# Reading the interface between a minibinder and a ferredoxin domain

The target is a bacterial 2Fe-2S ferredoxin-type domain-containing protein: MPTIVFHKGGQTYTDVVKDNTNLVVRAGIKQFPYPHLRYECGMGKCAKCACRVLAGAEHLPPVNWKEKKQLGDRIEQGYRLACQLWLSNDIELVQDVEA

The starting design is a helical minibinder of 94 residues: SEDEDKLEKFLNMMWRFLNKFHDYVDEDDDEIFKKKTFKVLKKNKKLRKLARKTYKYYKRNRDKIEKIEPNLSKTMKRNFKKMKLVFEAYKKVQ

In silico complex, binder last:
Amino acid sequence: MPTIVFHKGGQTYTDVVKDNTNLVVRAGIKQFPYPHLRYECGMGKCAKCACRVLAGAEHLPPVNWKEKKQLGDRIEQGYRLACQLWLSNDIELVQDVEA
Amino acid sequence: SEDEDKLEKFLNMMWRFLNKFHDYVDEDDDEIFKKKTFKVLKKNKKLRKLARKTYKYYKRNRDKIEKIEPNLSKTMKRNFKKMKLVFEAYKKVQ
Repeated sequence: MPTIVFHKGGQTYTDVVKDNTNLVVRAGIKQFPYPHLRYECGMGKCAKCACRVLAGAEHLPPVNWKEKKQLGDRIEQGYRLACQLWLSNDIELVQDVEA
Repeated sequence: SEDEDKLEKFLNMMWRFLNKFHDYVDEDDDEIFKKKTFKVLKKNKKLRKLARKTYKYYKRNRDKIEKIEPNLSKTMKRNFKKMKLVFEAYKKVQ
């Protein structure tokens, strides 16, 4: 059960979640990280759910084609699309107010 | 709660399916989406098995899922509608 550390708007929110957790799915049922996580499409068709991975990136799958399309150069800065991740390892994420 | 756990599991299965299925069909029109989905599911055994697994879980838990569905975000409702179109196409393949 991984620990998720989520920074938004200068605040830090932490929870322990089940293995194989998608944070957009959890937000959609009003569980952590609701209401703080921004997202829209949930399908890799936009970048609204973009988060920068501060720690735990080594446990994530390779960047997929949707993430490459939506994030572009931000991939090199450690950005991933939250809607494309099913989490089973500790991770630290930040989502700033910018799109 | 047990009902929220059932819903989360269904939505997770749906999310995995739709995100993979987007590689094969990207269509906004419901009728065209359904028609293309039928063709893809007829030809692709792996996708058909995933659709079947998701549909079986949905049927087994339909009352619990539908009870909570009105409280879902707009995004989740839209994707659930799309998943129901997949179910319709899947049933025709069978």

The site combines a helical stretch of the target, bearing Val24, Val25, Arg26 and Ile29, with a loop from Tyr39 to Lys45 and a flank that includes Trp65, Lys66 and Trp86. The binder lays helix 1 across this surface, while helix 4 meets the target around Tyr39 and Val25.

All structures here are computed, and every change in binding is a model's prediction about the interface rather than a measurement. Each variant is made from, and compared with, the current lead, which at first is the starting design.

## 1. Position 79

What happens when binder Asn79, in helix 4, is shortened to Ala? The substitution is computed to be neutral. Asn rests against target Met43, which Ala hardly reaches, so that packing seems dispensable here. The current lead keeps Asn.

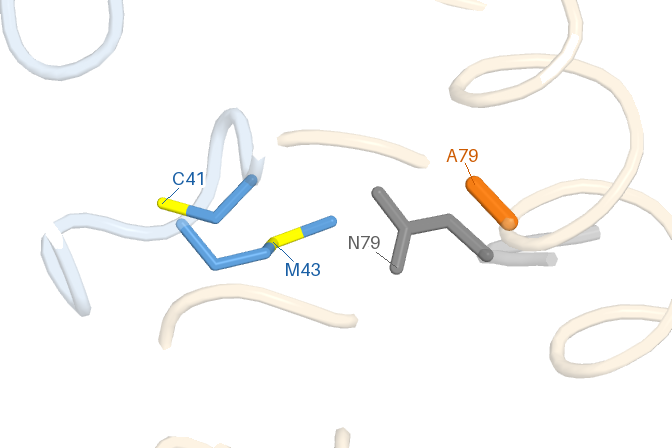
Asn79 to Ala near target Cys41 and Met43, with the old side chain gray, the new one orange and target residues blue. Dashes in these pictures mark polar contacts in a single prediction; the description keeps to bonds found in a majority of the models.

## 2. Positions 7 and 8

Can neighbors in binder helix 1 trade identities, Leu7 to Glu and Glu8 to Leu? The swap is computed to be unfavorable and is dropped. Position 7 loses touch with target Ile29, while Leu8 still meets it but cannot form the salt bridge to target Arg26. Either loss could contribute.

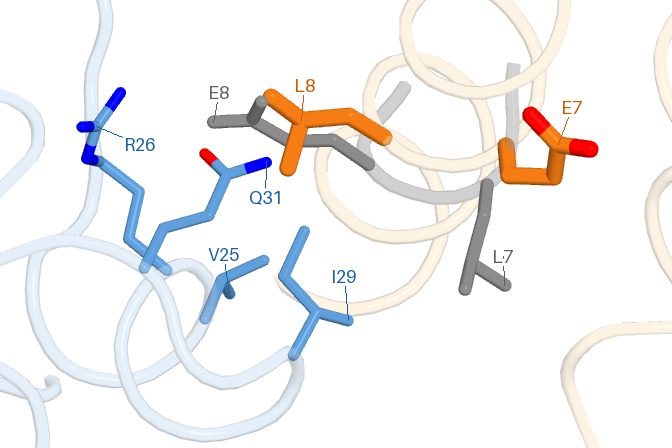
Leu7 to Glu and Glu8 to Leu, beside target Val25, Arg26, Ile29 and Gln31.

## 3. Position 29

Does Asp29 to Glu, in a binder loop, make a difference? It is computed to be neutral, and Asp stays. The side chain grows by one carbon and keeps its charge, and neither version makes lasting contact with the target.

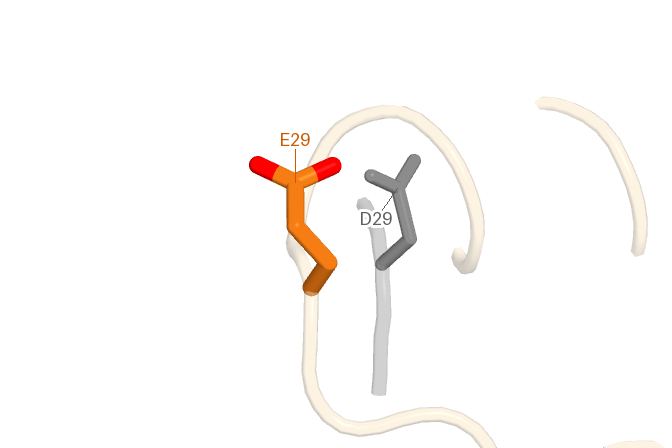
Binder Asp29 to Glu, with no target residue close enough to draw.

## 4. Positions 8, 75 and 82

What if Glu8 to Tyr in binder helix 1 accompanies Thr75 to Glu and Lys82 to Gln in helix 4? Together they are computed to be neutral, so none is kept.

Tyr8 gives up the salt bridge but lies against target Val25, Arg26 and Ile29 and hydrogen bonds to the backbone of target Asn22. Gln82 removes a positive charge near target Lys45. Glu75, however, loses threonine's packing against target Tyr39 and Cys41 and its hydrogen bond to the Glu40 backbone. Gains and losses may cancel.

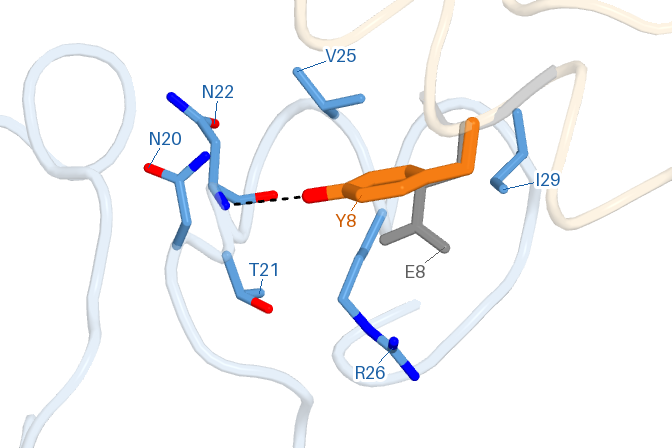
Glu8 to Tyr among target Asn22, Val25, Arg26 and Ile29.

## 5. Position 16

How does Arg16 to Lys fare in binder helix 1? The computed effect is neutral. Both long, positive side chains hydrogen bond to target Asn20 and lean on target Trp86, so either appears to serve. Arg remains.

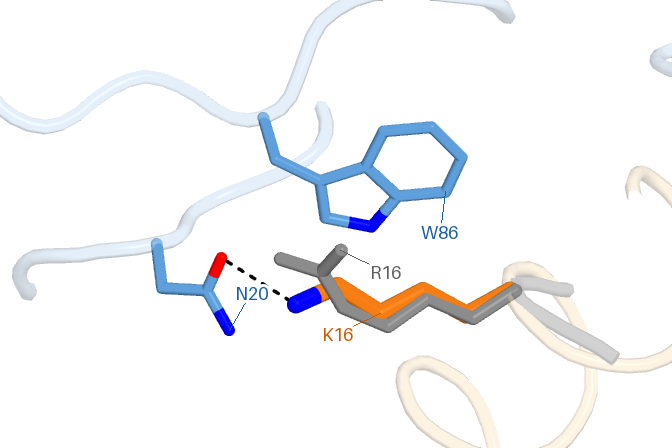
Arg16 to Lys beside target Asn20 and Trp86.

## 6. Positions 68 and 78

What comes of pairing Ile68 to Tyr in binder helix 3 with Arg78 to Leu in helix 4? This variant is computed to be favorable and becomes the current lead.

Ile68 has no stable target partner, whereas the longer Tyr packs against target Ile29 and hydrogen bonds to its backbone, a pairing that suits a ring tipped with a hydroxyl. Leu78 gives up only a glancing contact with target Glu40. The new contacts offer a plausible explanation, but neither substitution is tested alone.

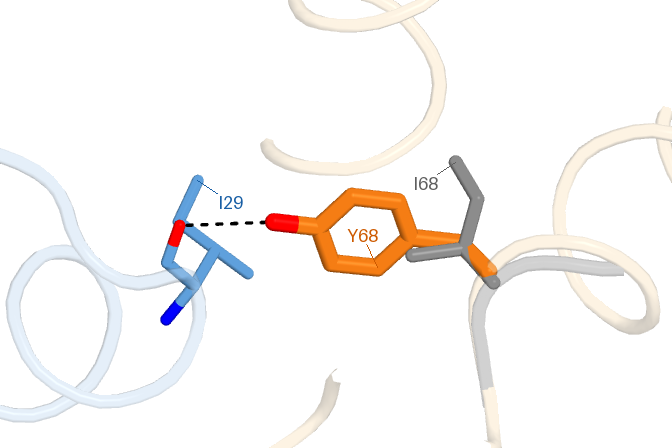
Ile68 to Tyr next to target Ile29.

## 7. Position 76

And Met76 to Tyr, in binder helix 4? It is computed to be unfavorable, so Met stays. Tyr trades methionine's packing against target Val25 for contact with target Gly28 and hydrogen bonds to the Val24 and Val25 backbones. Meanwhile, binder Asn12 and Tyr68 lose their bonds to the target backbone, suggesting that the rigid ring unsettles the wider fit.

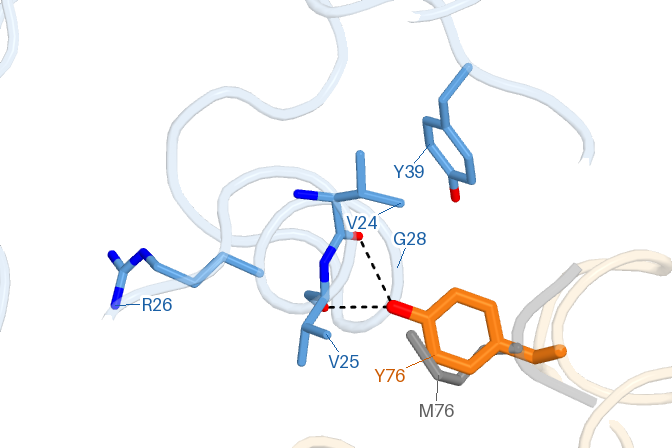
Met76 to Tyr near target Val24, Val25, Gly28 and Tyr39.

## 8. Positions 4, 71 and 72

Where does the binder stand with Glu4 to Met in helix 1, Asn71 to Gln in helix 3 and Leu72 to His in the following loop? The set is computed to be neutral and is left behind. Met4 gains nonpolar contact with target Ile29, but binder Tyr68 loses its hold on that residue, perhaps offsetting the gain. Positions 71 and 72 only brush the target before and after.

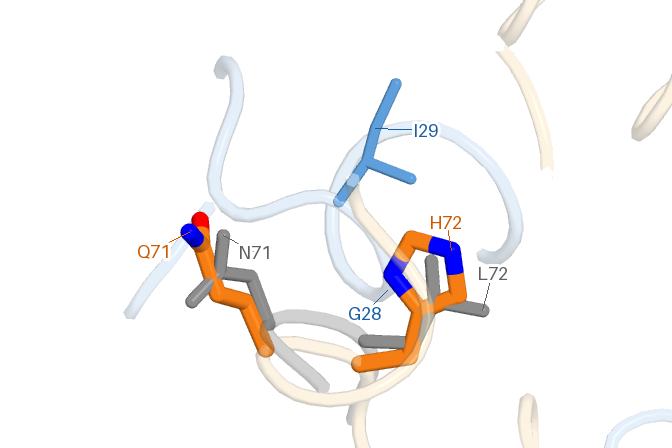
Asn71 to Gln and Leu72 to His, near target Gly28 and Ile29.

## 9. Position 15

What does Trp15 to Met do in the middle of binder helix 1? It is computed to be favorable, and Met15 joins the current lead.

Met keeps the packing against target Val25, Gly42 and Met43, while giving up target Val24, Trp86 and a hydrogen bond to the Gly42 backbone. Around it, binder Leu11 now reaches target Val25, binder Asn19 gains a hydrogen bond to target Lys66, and binder His22 meets target Met43. A slimmer, flexible side chain may let the whole helix settle more snugly.

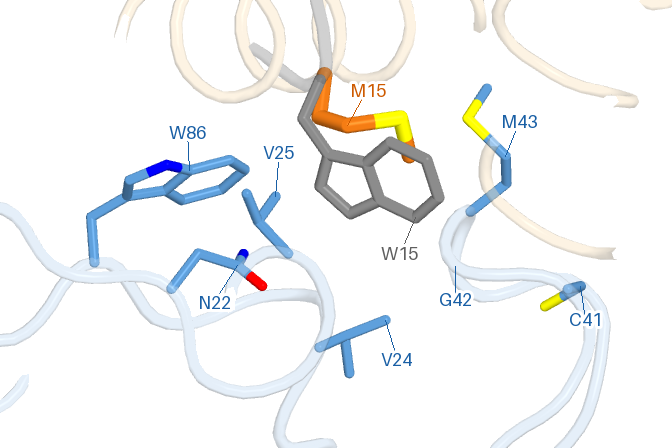
Trp15 to Met among target Val24, Val25, Gly42, Met43 and Trp86.

## 10. Positions 12 and 22

How does binder helix 1 respond to Asn12 to Arg with His22 to Phe? The pair is computed to be strongly unfavorable and is discarded. Arg12 lies against target Trp86 but loses asparagine's hydrogen bonds to that residue and the target Asn20 backbone. Phe22 retains target Met43 and Lys45, yet loses Trp65 and Lys66, including a hydrogen bond to the latter that its nonpolar ring cannot make. Lost polar pairing at either position may be responsible.

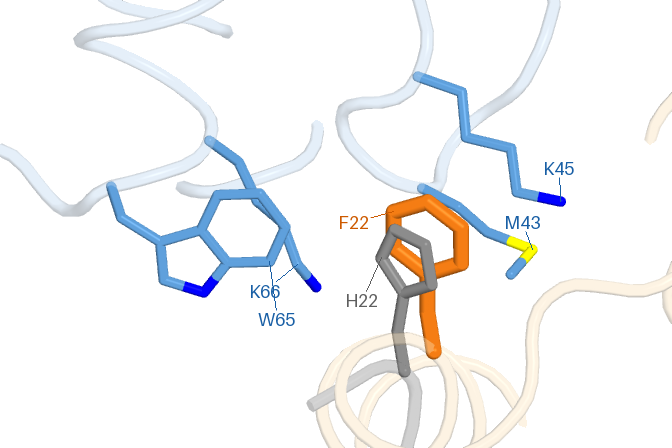
His22 to Phe beside target Met43, Lys45, Trp65 and Lys66.

## 11. Positions 12, 15 and 79

Suppose the binder takes Asn12 to His, Met15 to Trp and Asn79 to Lys: what follows? The computed outcome is unfavorable, and the current lead stands. His12 shifts from target Asn20 and Trp86 to Thr21, Asn22 and Val25. Lys79 loses the hydrogen bond that Asn now makes to the target Cys41 backbone, and binder Leu11 parts from target Val25. Restoring Trp15 reverses an individually favorable step, so it probably bears some of the cost.

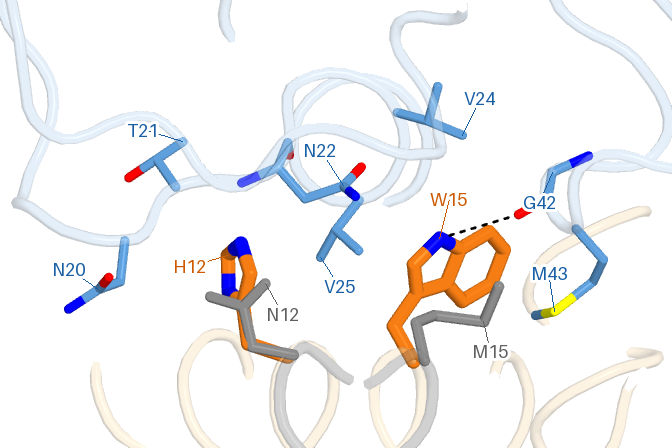
Asn12 to His and Met15 to Trp, near target Asn20, Asn22, Val25 and Gly42.

## 12. Positions 15, 18 and 19

What about Met15 to Arg, Leu18 to Phe and Asn19 to Thr, all in binder helix 1? This combination is computed to be strongly unfavorable and goes no further.

Arg15 and Phe18 preserve the earlier packing, though Arg brings a charge into largely nonpolar surroundings. Thr19 keeps only its backbone bond to target Lys66, losing asparagine's side-chain bonds to target Gly42, Lys66 and Gln84 and its contact with Met43 and Trp86. That lost network is a likely contributor, although the effects cannot be separated.

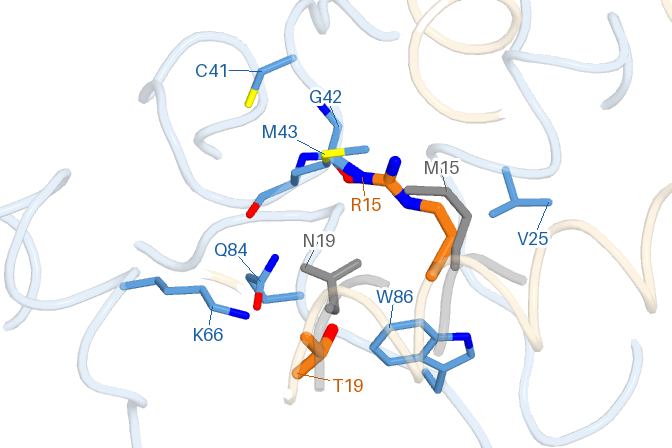
Met15 to Arg and Asn19 to Thr, among target Gly42, Met43, Lys66, Gln84 and Trp86.

## 13. Positions 7 and 82

What do aromatic side chains bring, with Leu7 to Trp in binder helix 1 and Lys82 to Tyr in helix 4? They are computed to be strongly unfavorable together, and neither is retained. Trp7 only grazes target Ile29, and Tyr82 removes the like charge near target Lys45 without finding a partner. Binder Ser73 also lets go of target Gly28, and binder Met76 of target Val25, so added bulk may disturb the fit at a distance.

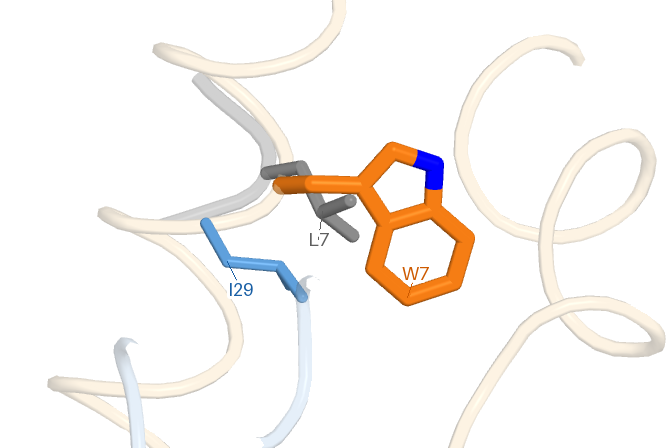
Leu7 to Trp beside target Ile29.

## 14. Positions 5, 8 and 79

How do Asp5 to Glu and Glu8 to Gln in binder helix 1 combine with Asn79 to Met in helix 4? Computed to be unfavorable, this variant is set aside. Glu5 preserves the salt bridge to target Lys18, but uncharged Gln8 loses target Arg26, and Met79 loses the bond to the target Cys41 backbone. These losses may add up, though earlier variants replace Glu8 or Asn79 without a net penalty.

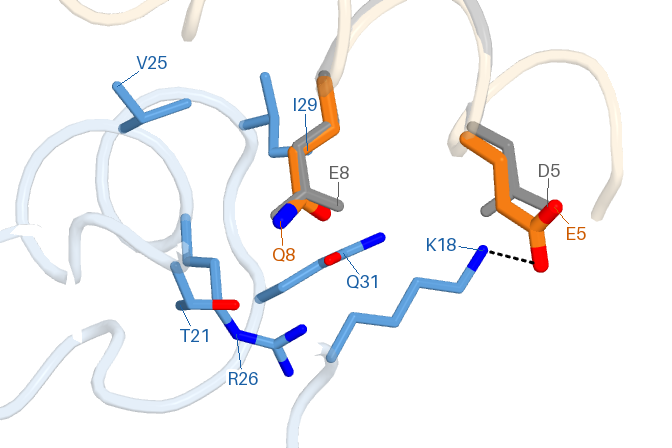
Asp5 to Glu and Glu8 to Gln, near target Lys18, Arg26 and Ile29.

## 15. Positions 18 and 73

What results from Leu18 to Trp in binder helix 1 and Ser73 to Leu in the loop before helix 4? The result is computed to be strongly unfavorable, leaving the current lead in place. Trp18 still touches target Met43. Leu73 meets target Tyr34 and Tyr39 but loses serine's hydrogen bond to Tyr39 and the backbone pairing with target Gly28. Binder Asp5, Asn12 and Asn19 lose polar contacts too, as though one or both larger residues shift the binder.

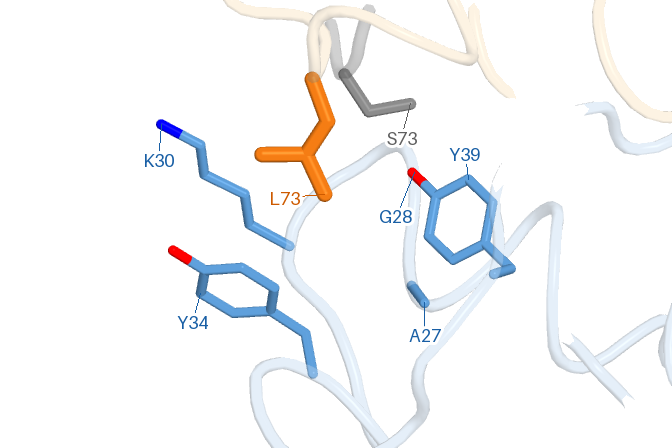
Ser73 to Leu among target Gly28, Tyr34 and Tyr39.

## 16. Positions 4, 7 and 78

What happens with Glu4 to Leu and Leu7 to Val in binder helix 1, plus Leu78 to Arg in helix 4? The trio is computed to be favorable and enters the current lead.

Leu4 replaces a hydrogen bond to target Gln31 with packing against Gln31 and Ile29, while the smaller Val7 largely withdraws from Ile29. The restored Arg78 just skims target Glu40 and Cys41. Covering Ile29 from position 4 may suit this surface, but no single substitution can claim the gain.

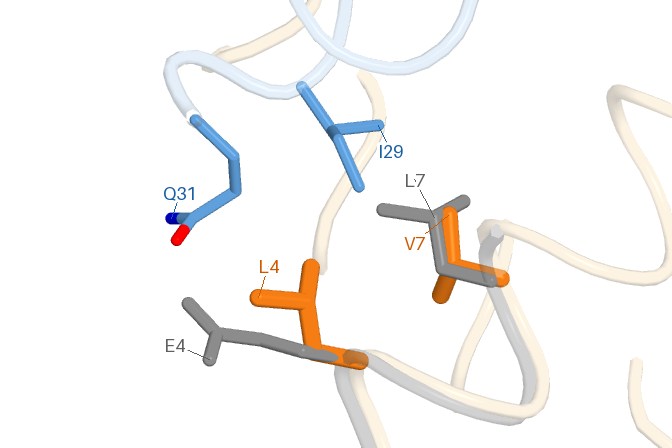
Glu4 to Leu and Leu7 to Val, beside target Ile29 and Gln31.

## 17. Positions 2 and 50

Do Glu2 to Ser in binder helix 1 and Leu50 to Met in helix 3 matter? They are computed to be neutral and are not adopted. Neither position engages the target consistently, before or after.

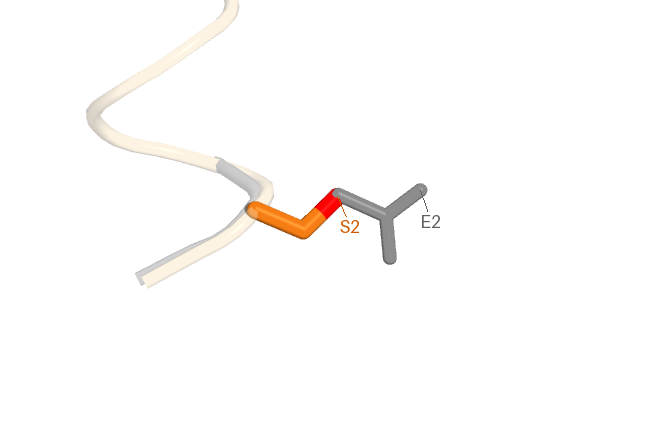
Binder Glu2 to Ser, with no target residue near enough to show.

## What this target wants

The best design overall is variant 16: SEDLDKVEKFLNMMMRFLNKFHDYVDEDDDEIFKKKTFKVLKKNKKLRKLARKTYKYYKRNRDKIEKYEPNLSKTMKRNFKKMKLVFEAYKKVQ

It differs from the start by Glu4 to Leu, Leu7 to Val, Trp15 to Met and Ile68 to Tyr. Together these are computed to be strongly favorable, and the interface is predicted with confidence.

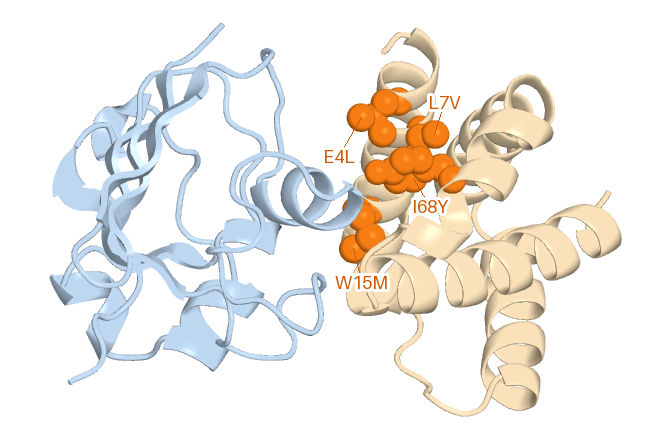
The final complex, with the target pale blue, the binder pale orange and side chains that differ from the start as orange spheres.

The predictions favor moderately sized nonpolar side chains over target Val25 and Met43, supplied by binder Leu11, Met15, Leu18 and Met76. The cleanest evidence is the preference for Met over Trp at position 15 and over Tyr at position 76. Around target Ile29, they favor designs with binder Leu4, Val7 and Tyr68, though each arrives alongside other substitutions.

Around this core, the favored designs keep compact hydrogen-bonding residues at binder Asn12, Asn19, His22, Ser73 and Thr75. They also meet positive charges with acids: binder Asp5 faces target Lys18, Glu8 faces target Arg26, and Asp26 and Asp28 face target Lys45.

The predictions argue against combinations that strip away those hydrogen bonds or add bulk at binder positions 7, 18 and 73. A larger side chain can gain contacts of its own while others are lost, so each substitution is best judged across the whole interface.